Student: The target is a prophage protein from Lactococcus, possibly a single domain of it: MDYTEFRKYVEENTRAQGKFLEKATVYLLDKNASRKLAAKWPDSRIEKEANKMWDMNISGAFTNVAEGIKNAENKPRFHNHEEQVSYWINFMNEYEFLENFTDGIDDMEFE

The starting design is an 89-residue minibinder: QLRQLFRIYQRYARQADADIQEIEESEDAEEVAIVEEALQALELMILNFMRKASGGSEEERQRFLREIRAQFRRFRERVERAKRAAAAN

This is the structural model for those sequences.
Amino acid sequence: MDYTEFRKYVEENTRAQGKFLEKATVYLLDKNASRKLAAKWPDSRIEKEANKMWDMNISGAFTNVAEGIKNAENKPRFHNHEEQVSYWINFMNEYEFLENFTDGIDDMEFE
Amino acid sequence: QLRQLFRIYQRYARQADADIQEIEESEDAEEVAIVEEALQALELMILNFMRKASGGSEEERQRFLREIRAQFRRFRERVERAKRAAAAN
């Protein structure tokens, strides 16, 4: 899987993006509350920043899965892209990646 | 999410109250205009997020929205009075 395929797979098969954006939005709105009235961020800026945070989070998840696959023992030789994609999906299923990634959002702390 | 956002709104409202009090005392027309525009933007932002928030009941959401709108009406009335006072100077 490339990054675009991985990201689409996660976003379409979990509630992780929605769950993350809700939590990030609360965080950003709370930070925004300390700003002076004239300096407060509008909703468009809050949404943009929340999406940037998701971009970083899903990118980090991709890197972690790619590293896990790179280090996997007895990794087969891929004859085409479809075989590689199938291997990624099976790898993620075996480690319950989608479930653990989505549930892990509950414990996230933003700085 | 709904109740968390309402608590955050209460912080926003306290900050807005302080900023309005400042312009009521200064009677500076430029400051009044800045606060007026900022209040308008703040209300729209808060209502937008409150409408989309998860959790709570629809009845609870509507109660919060009504309270927020009523508070911003009171804020706008104070700002309008400050605007007239600044114009009279």
């Amino acid at each position: 899987m490339d990054y675009t395929e991985f990201r689409k797979y996660v976003e379409e098969n979990t509630r992780a993006q929605g769950k993350f954006l809700e939590k990030a939005t609360v965080y950003l709105l709370d930070k925004n509350a300390s700003r002076k009235l004239a300096a407060k961020w509008p909703d468009s800026r809050i949404e943009k920043e929340a999406n940037k945070m998701w971009d970083m989070n899903i990118s980090g998840a991709f890197t972690n899965v790619a590293e896990g696959i790179k280090n996997a023992e007895n990794k087969p030789r891929f004859h085409n892209h479809e075989e590689q994609v199938s291997y990624w999906i099976n790898f993620m299923n075996e480690y319950e990646f989608l479930e653990n990634f989505t549930d892990g959002i509950d414990d996230m702390e933003f700085e | 999410q709904l109740r968390q956002l309402f608590r955050i709104y209460q912080r926003y409202a306290r900050q807005a109250d302080a900023d309005i009090q400042e312009i009521e005392e200064s009677e500076d027309a430029e400051e009044v205009a800045i606060v007026e525009e900022a209040l308008q933007a703040l209300e729209l932002m808060i209502l937008n997020f409150m409408r989309k928030a998860s959790g709570g009941s629809e009845e609870e959401r509507q109660r919060f929205l009504r309270e927020i709108r009523a508070q911003f009406r009171r804020f706008r009335e104070r700002v309008e009075r400050a605007k007239r006072a600044a114009a009279a100077n």

How does it sit on the target?

Tutor: Two binder helices form most of the interface. On the first, I8 and Y12 lie against target L29, R11 pairs with target D30, and D19 reaches target L37. On the second, A38, L39 and L42 gather around that same L37, while M45 and F49 meet target L29 and D43. All structures and outcomes here are computed predictions, and none comes from an experiment.

Student: The first candidate is I8->R/S54->Y. Binder I8 touches target L29 and D30, and binder S54 hydrogen-bonds to target E22. What happens?

Tutor: It is predicted to bind far worse than the start, with no reliable placement on the target. Arginine may suit the nonpolar L29 contact poorly, but either swap could be responsible.

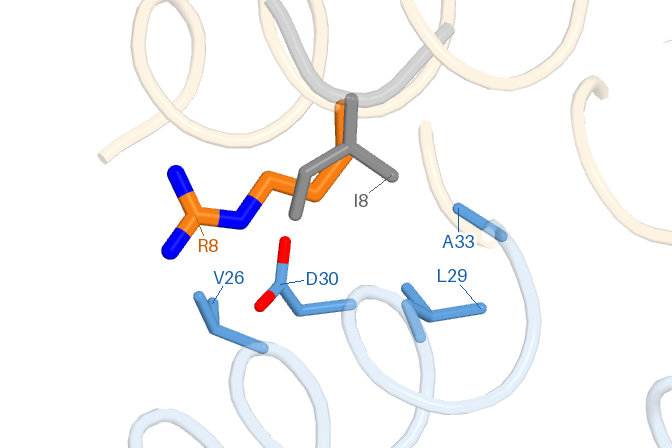
I8->R beside target V26, L29, D30 and A33, with the old side chain gray, the new one orange and target residues blue. These views use one predicted model apiece and draw its polar contacts as dashes; the text follows the consensus of the predictions, so the two can differ.

Student: What about L39->E/F49->Y? Binder L39 rests on target L37, and binder F49 on target T25, L29, D43 and I46.

Tutor: Predicted binding is much weaker, and the pose is uncertain. A charge beside the target's leucine could be costly, as could fitting in tyrosine's hydroxyl.

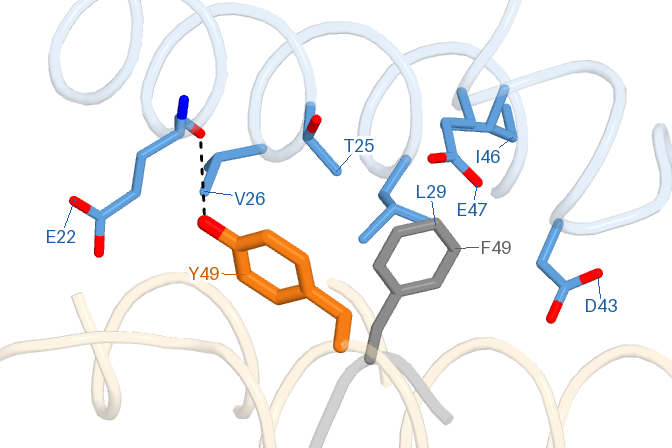
F49->Y among target T25, L29, D43, I46 and E47.

Student: In R11->K/I34->E, the old arginine forms a salt bridge with target D30 and contacts target A33 and S34. The old isoleucine only grazes target A38.

Tutor: This pair is expected to reduce affinity sharply, and no dependable complex emerges. Lysine keeps the charge and I34 contributes little contact, so the interface offers no clear explanation.

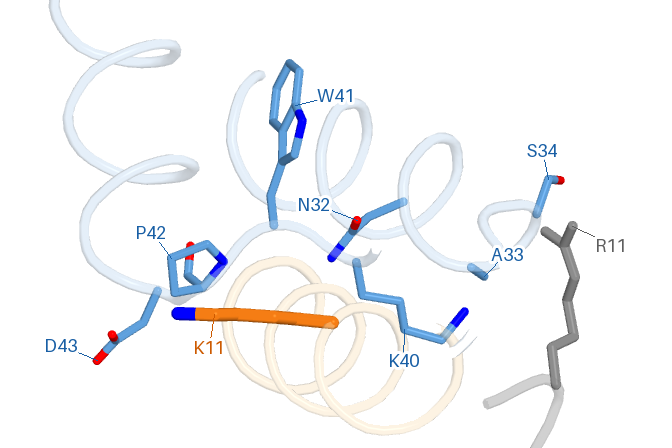
R11->K, overlaid on the earlier pose, near target N32, A33 and S34.

Student: And I8->G/F49->R? Both old residues touch target L29, with I8 also beside target D30 and F49 beside target T25, D43 and I46.

Tutor: It is predicted to bind far worse, without a trustworthy pose. Glycine removes a side chain and can loosen a helix, while arginine replaces a ring with a charge. This pair alone cannot separate those effects.

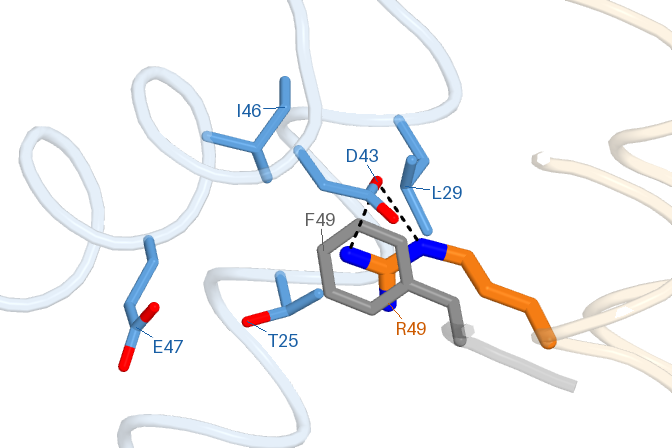
F49->R with target T25, L29, D43, I46 and E47.

Student: I8->V/I34->A shortens two binder isoleucines, one on target L29 and D30, the other at the edge of target A38.

Tutor: Predicted binding is far weaker than for the start, which remains the current lead. The new contacts cannot be read reliably, though lost nonpolar bulk at either position might matter.

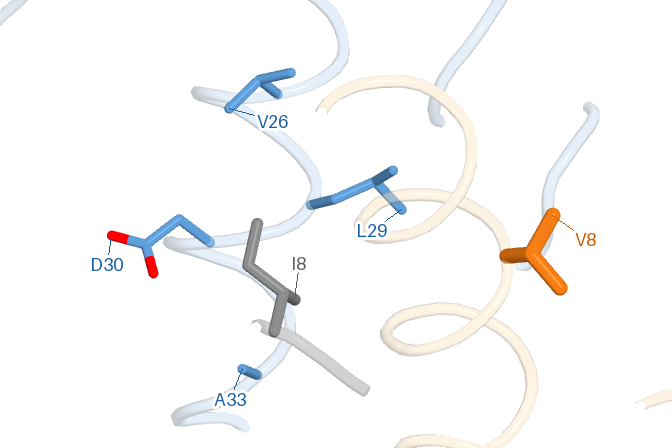
I8->V, overlaid on the earlier pose, beside target V26, L29, D30 and A33.

Student: How does Q1->L fare? Binder Q1 touches target E22 and V26, and hydrogen-bonds to the backbone of that E22.

Tutor: Expected affinity is about the same, so the swap is not kept. Leucine retains only the packing against target E22, suggesting that the terminal hydrogen bond adds little.

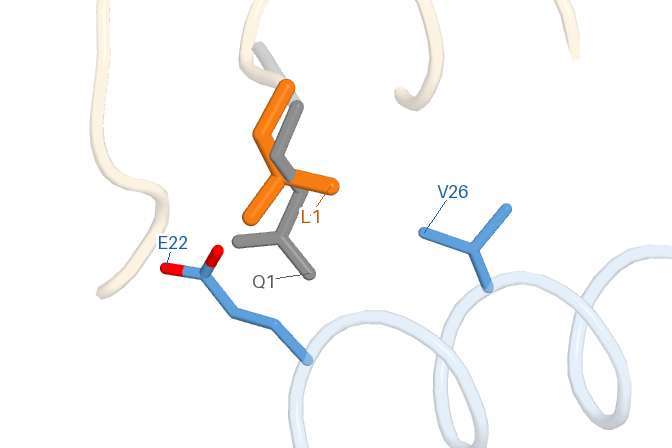
Q1->L next to target E22 and V26.

Student: What about F49->R alone, replacing the ring that lies against target T25, L29, D43 and I46?

Tutor: It is predicted to bind better and becomes the current lead. R49 still touches target L29 and forms a salt bridge with target D43, so a charge partner probably suits this acidic spot. Elsewhere, binder Q15 and D19 gain contacts with target R35 and K36, respectively, while binder Q1 and M45 lose some of theirs. This points to glycine as the problem in I8->G/F49->R.

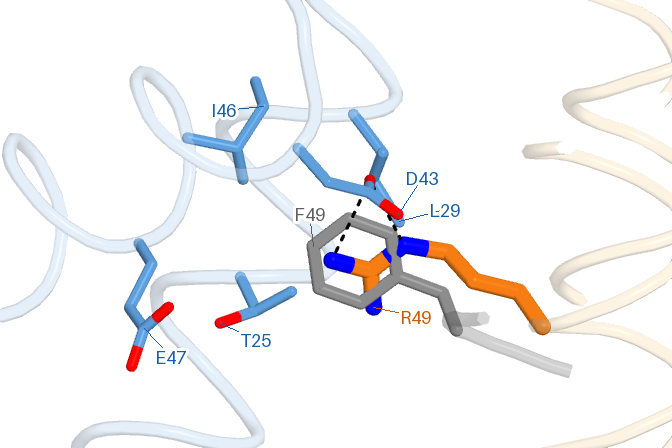
F49->R amid target T25, L29, D43, I46 and E47.

Student: On that lead comes D19->L. Binder D19 touches target K36 and L37, with a salt bridge to the lysine and a hydrogen bond to the leucine's backbone.

Tutor: The swap is expected to reduce affinity greatly, leaving the pose unresolved. Leucine is roughly similar in shape but can make neither polar bond, which likely explains the loss.

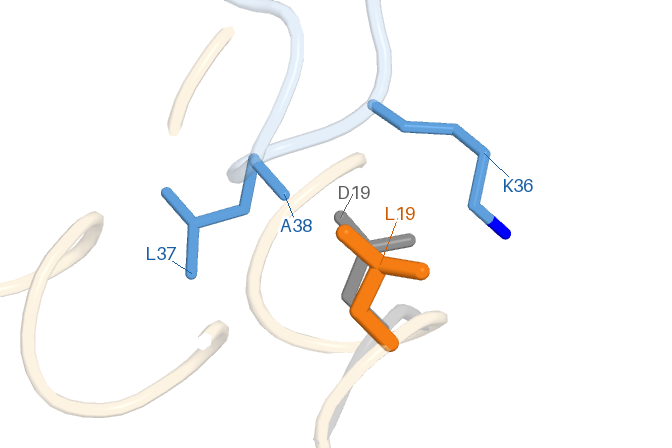
D19->L, overlaid on the earlier pose, with target K36, L37 and A38.

Student: And Y12->I? Binder Y12 touches target L29, N32, A33 and K40, hydrogen-bonding to N32 and the L29 backbone.

Tutor: Predicted binding is essentially unchanged, and the current lead stays. I12 touches only target A33. Binder I34 and M45 gain packing while binder L42 loses some. Despite its many contacts, the tyrosine seems dispensable.

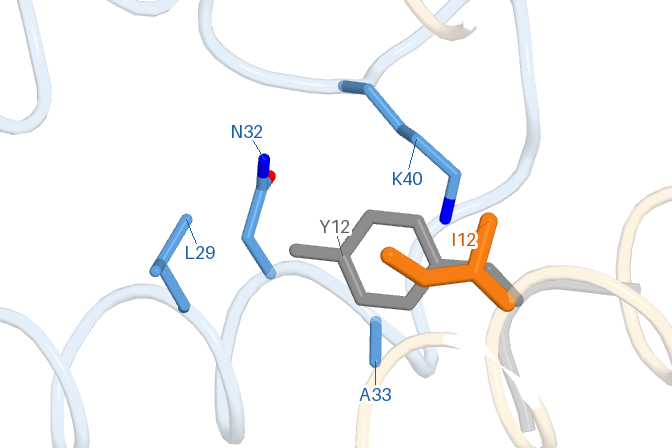
Y12->I near target L29, N32, A33 and K40.

Student: D19->F/E22->W changes two binder acids. Both form salt bridges with target K36, and D19 also holds target L37.

Tutor: This candidate is predicted to bind much worse, with no convincing placement. Losing both partners of the lysine is a plausible cause, and the large rings may also crowd the site.

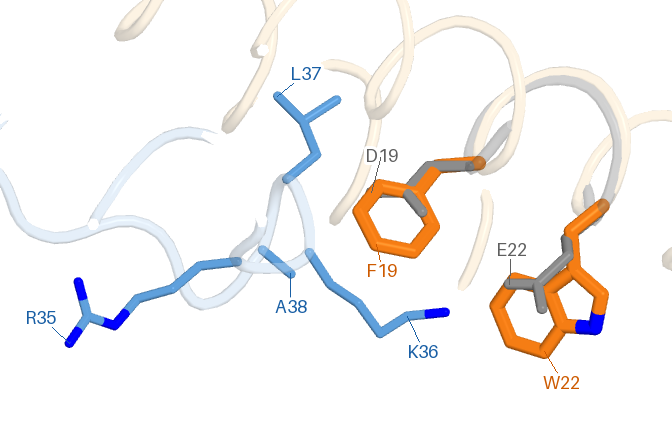
D19->F/E22->W, overlaid on the earlier pose, beside target R35, K36, L37 and A38.

Student: What does Y12->N do, in place of the tyrosine spanning target L29, N32, A33 and K40?

Tutor: It is expected to enhance affinity, and joins R49 in the current lead. N12 touches target A33 and hydrogen-bonds to target K40, while binder R11 loses its contact with that alanine. Since isoleucine makes no difference here, the gain probably comes from the polar bond more than from smaller size.

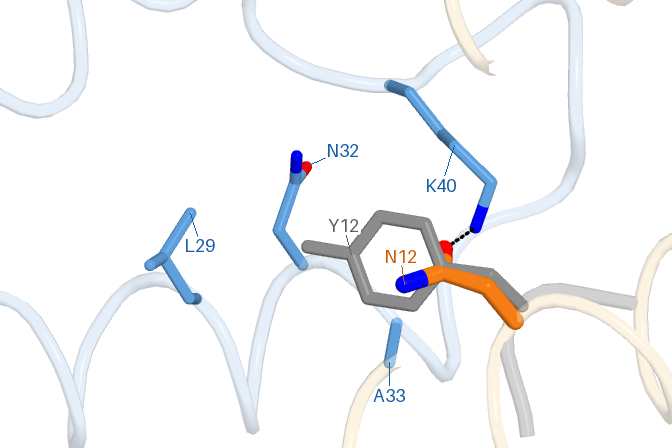
Y12->N with target L29, N32, A33 and K40.

Student: Next is A38->R, at a binder alanine that rests against target L37.

Tutor: Predicted affinity holds about level, so alanine stays. Arginine touches target L37 and A38 and hydrogen-bonds to both backbones, while binder A16 loses contact with that leucine. The cost of ordering a long side chain may offset the new bonds.

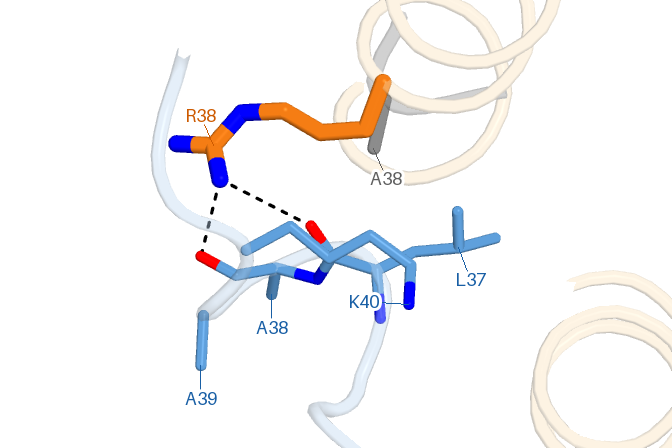
Binder A38->R beside target L37, A38, A39 and K40.

Student: And D19->W? In the current lead, the aspartate touches target K36 and L37 and hydrogen-bonds to the L37 backbone.

Tutor: Predicted binding is far weaker, and no pose can be trusted. As with leucine and phenylalanine, a bulky, largely nonpolar side chain seems unable to stand in for the small acid.

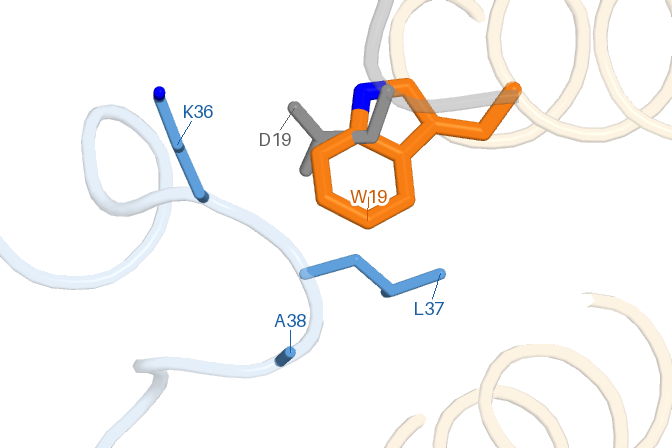
D19->W near target K36, L37 and A38.

Student: Consider I8->L/N12->A. Binder I8 now touches target V26, L29 and D30, while binder N12 meets target A33 and bonds to target K40.

Tutor: The pair is predicted to bind far worse. L8 keeps target L29 and D30 but misses V26, and A12 keeps target A33 but loses the K40 bond. Either loss could contribute.

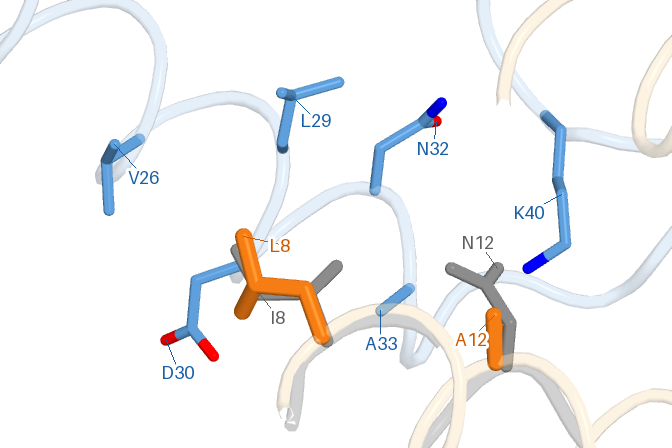
I8->L/N12->A among target V26, L29, D30, A33 and K40.

Student: What about I8->Y by itself, at that same contact with target V26, L29 and D30?

Tutor: It is expected to reduce affinity heavily. Y8 touches target L29 and A33, giving up V26 and D30. Binder R11 and N12 gain packing, but binder Q1, A16 and D19 lose some. The ring may fit poorly enough to shift the whole helix.

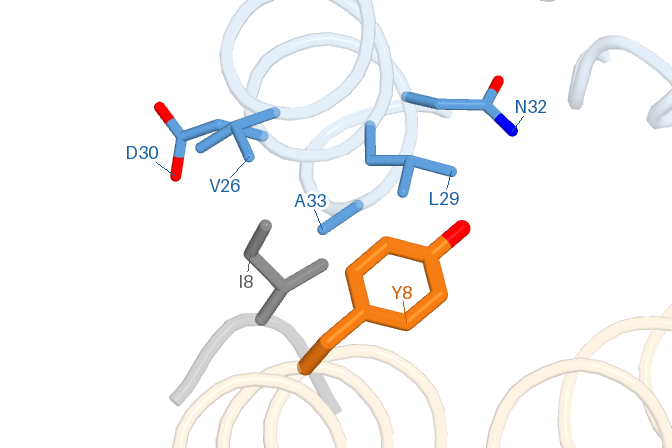
I8->Y with target V26, L29, D30, N32 and A33.

Student: R11->K/R49->H replaces two binder arginines. R11 forms a salt bridge with target D30, and R49 forms one with target D43 while touching target L29.

Tutor: Predicted binding is stronger, and both swaps enter the current lead. K11 keeps its salt bridge and adds contact with target A33. H49 still touches target L29 and hydrogen-bonds to target D43, and binder Q1 regains target V26. Shorter side chains may fit more snugly, though neither swap can be credited alone. Lysine's presence here casts suspicion on I34->E in the earlier pair, but the surrounding sequence differs.

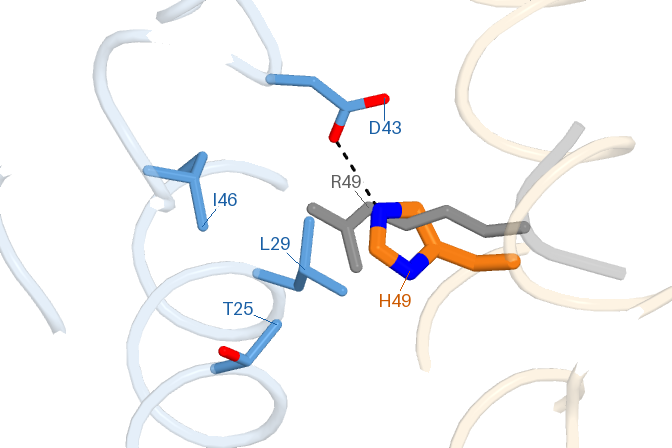
R49->H beside target T25, L29, D43 and I46.

Student: How about M45->L, where the binder's methionine touches target D43?

Tutor: It is predicted to bind about equally well and is not carried forward. L45 touches target L29 and D43, and binder H49 adds packing against that aspartate. The extra contacts apparently contribute little.

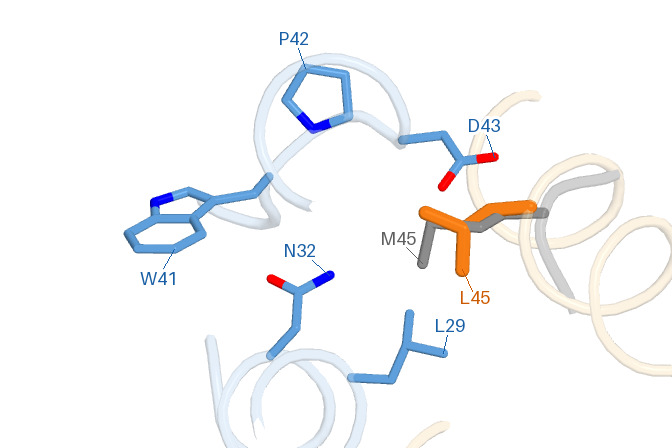
M45->L near target L29, N32, W41, P42 and D43.

Student: Which design comes out best overall?

Tutor: The one carrying R11->K/Y12->N/F49->H, which is predicted to bind far better than the start and has a confidently modelled interface: QLRQLFRIYQKNARQADADIQEIEESEDAEEVAIVEEALQALELMILNHMRKASGGSEEERQRFLREIRAQFRRFRERVERAKRAAAAN

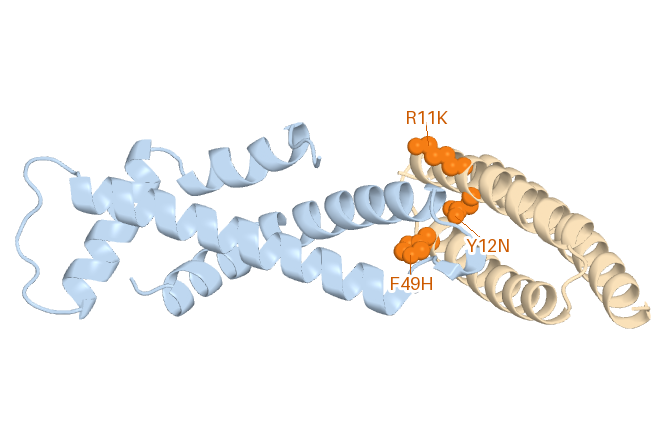
The final complex, with the target pale blue, the binder pale orange and side chains that differ from the start as orange spheres.

Student: So what does this target want from a binder?

Tutor: The predictions favor isoleucine at binder position 8, against target L29 and D30, and aspartate at 19, against target K36 and L37. Binder E22 also pairs with that lysine, while binder A16, A38, L39 and L42 give the leucine nonpolar surroundings.

They also favor well-placed polar partners: a positive residue at binder position 11 for target D30, asparagine at 12 for target K40, and histidine or arginine at 49 to bond with target D43 while touching target L29. Binder positions 1, 38 and 45 accept the swaps tried, without predicted benefit.

The clearest things to avoid are nonpolar or aromatic residues at 19 and tyrosine at 8. Every other candidate altering binder position 8, 34, 39 or 54 is also predicted to bind much worse, though those swaps come in pairs and their separate costs remain uncertain.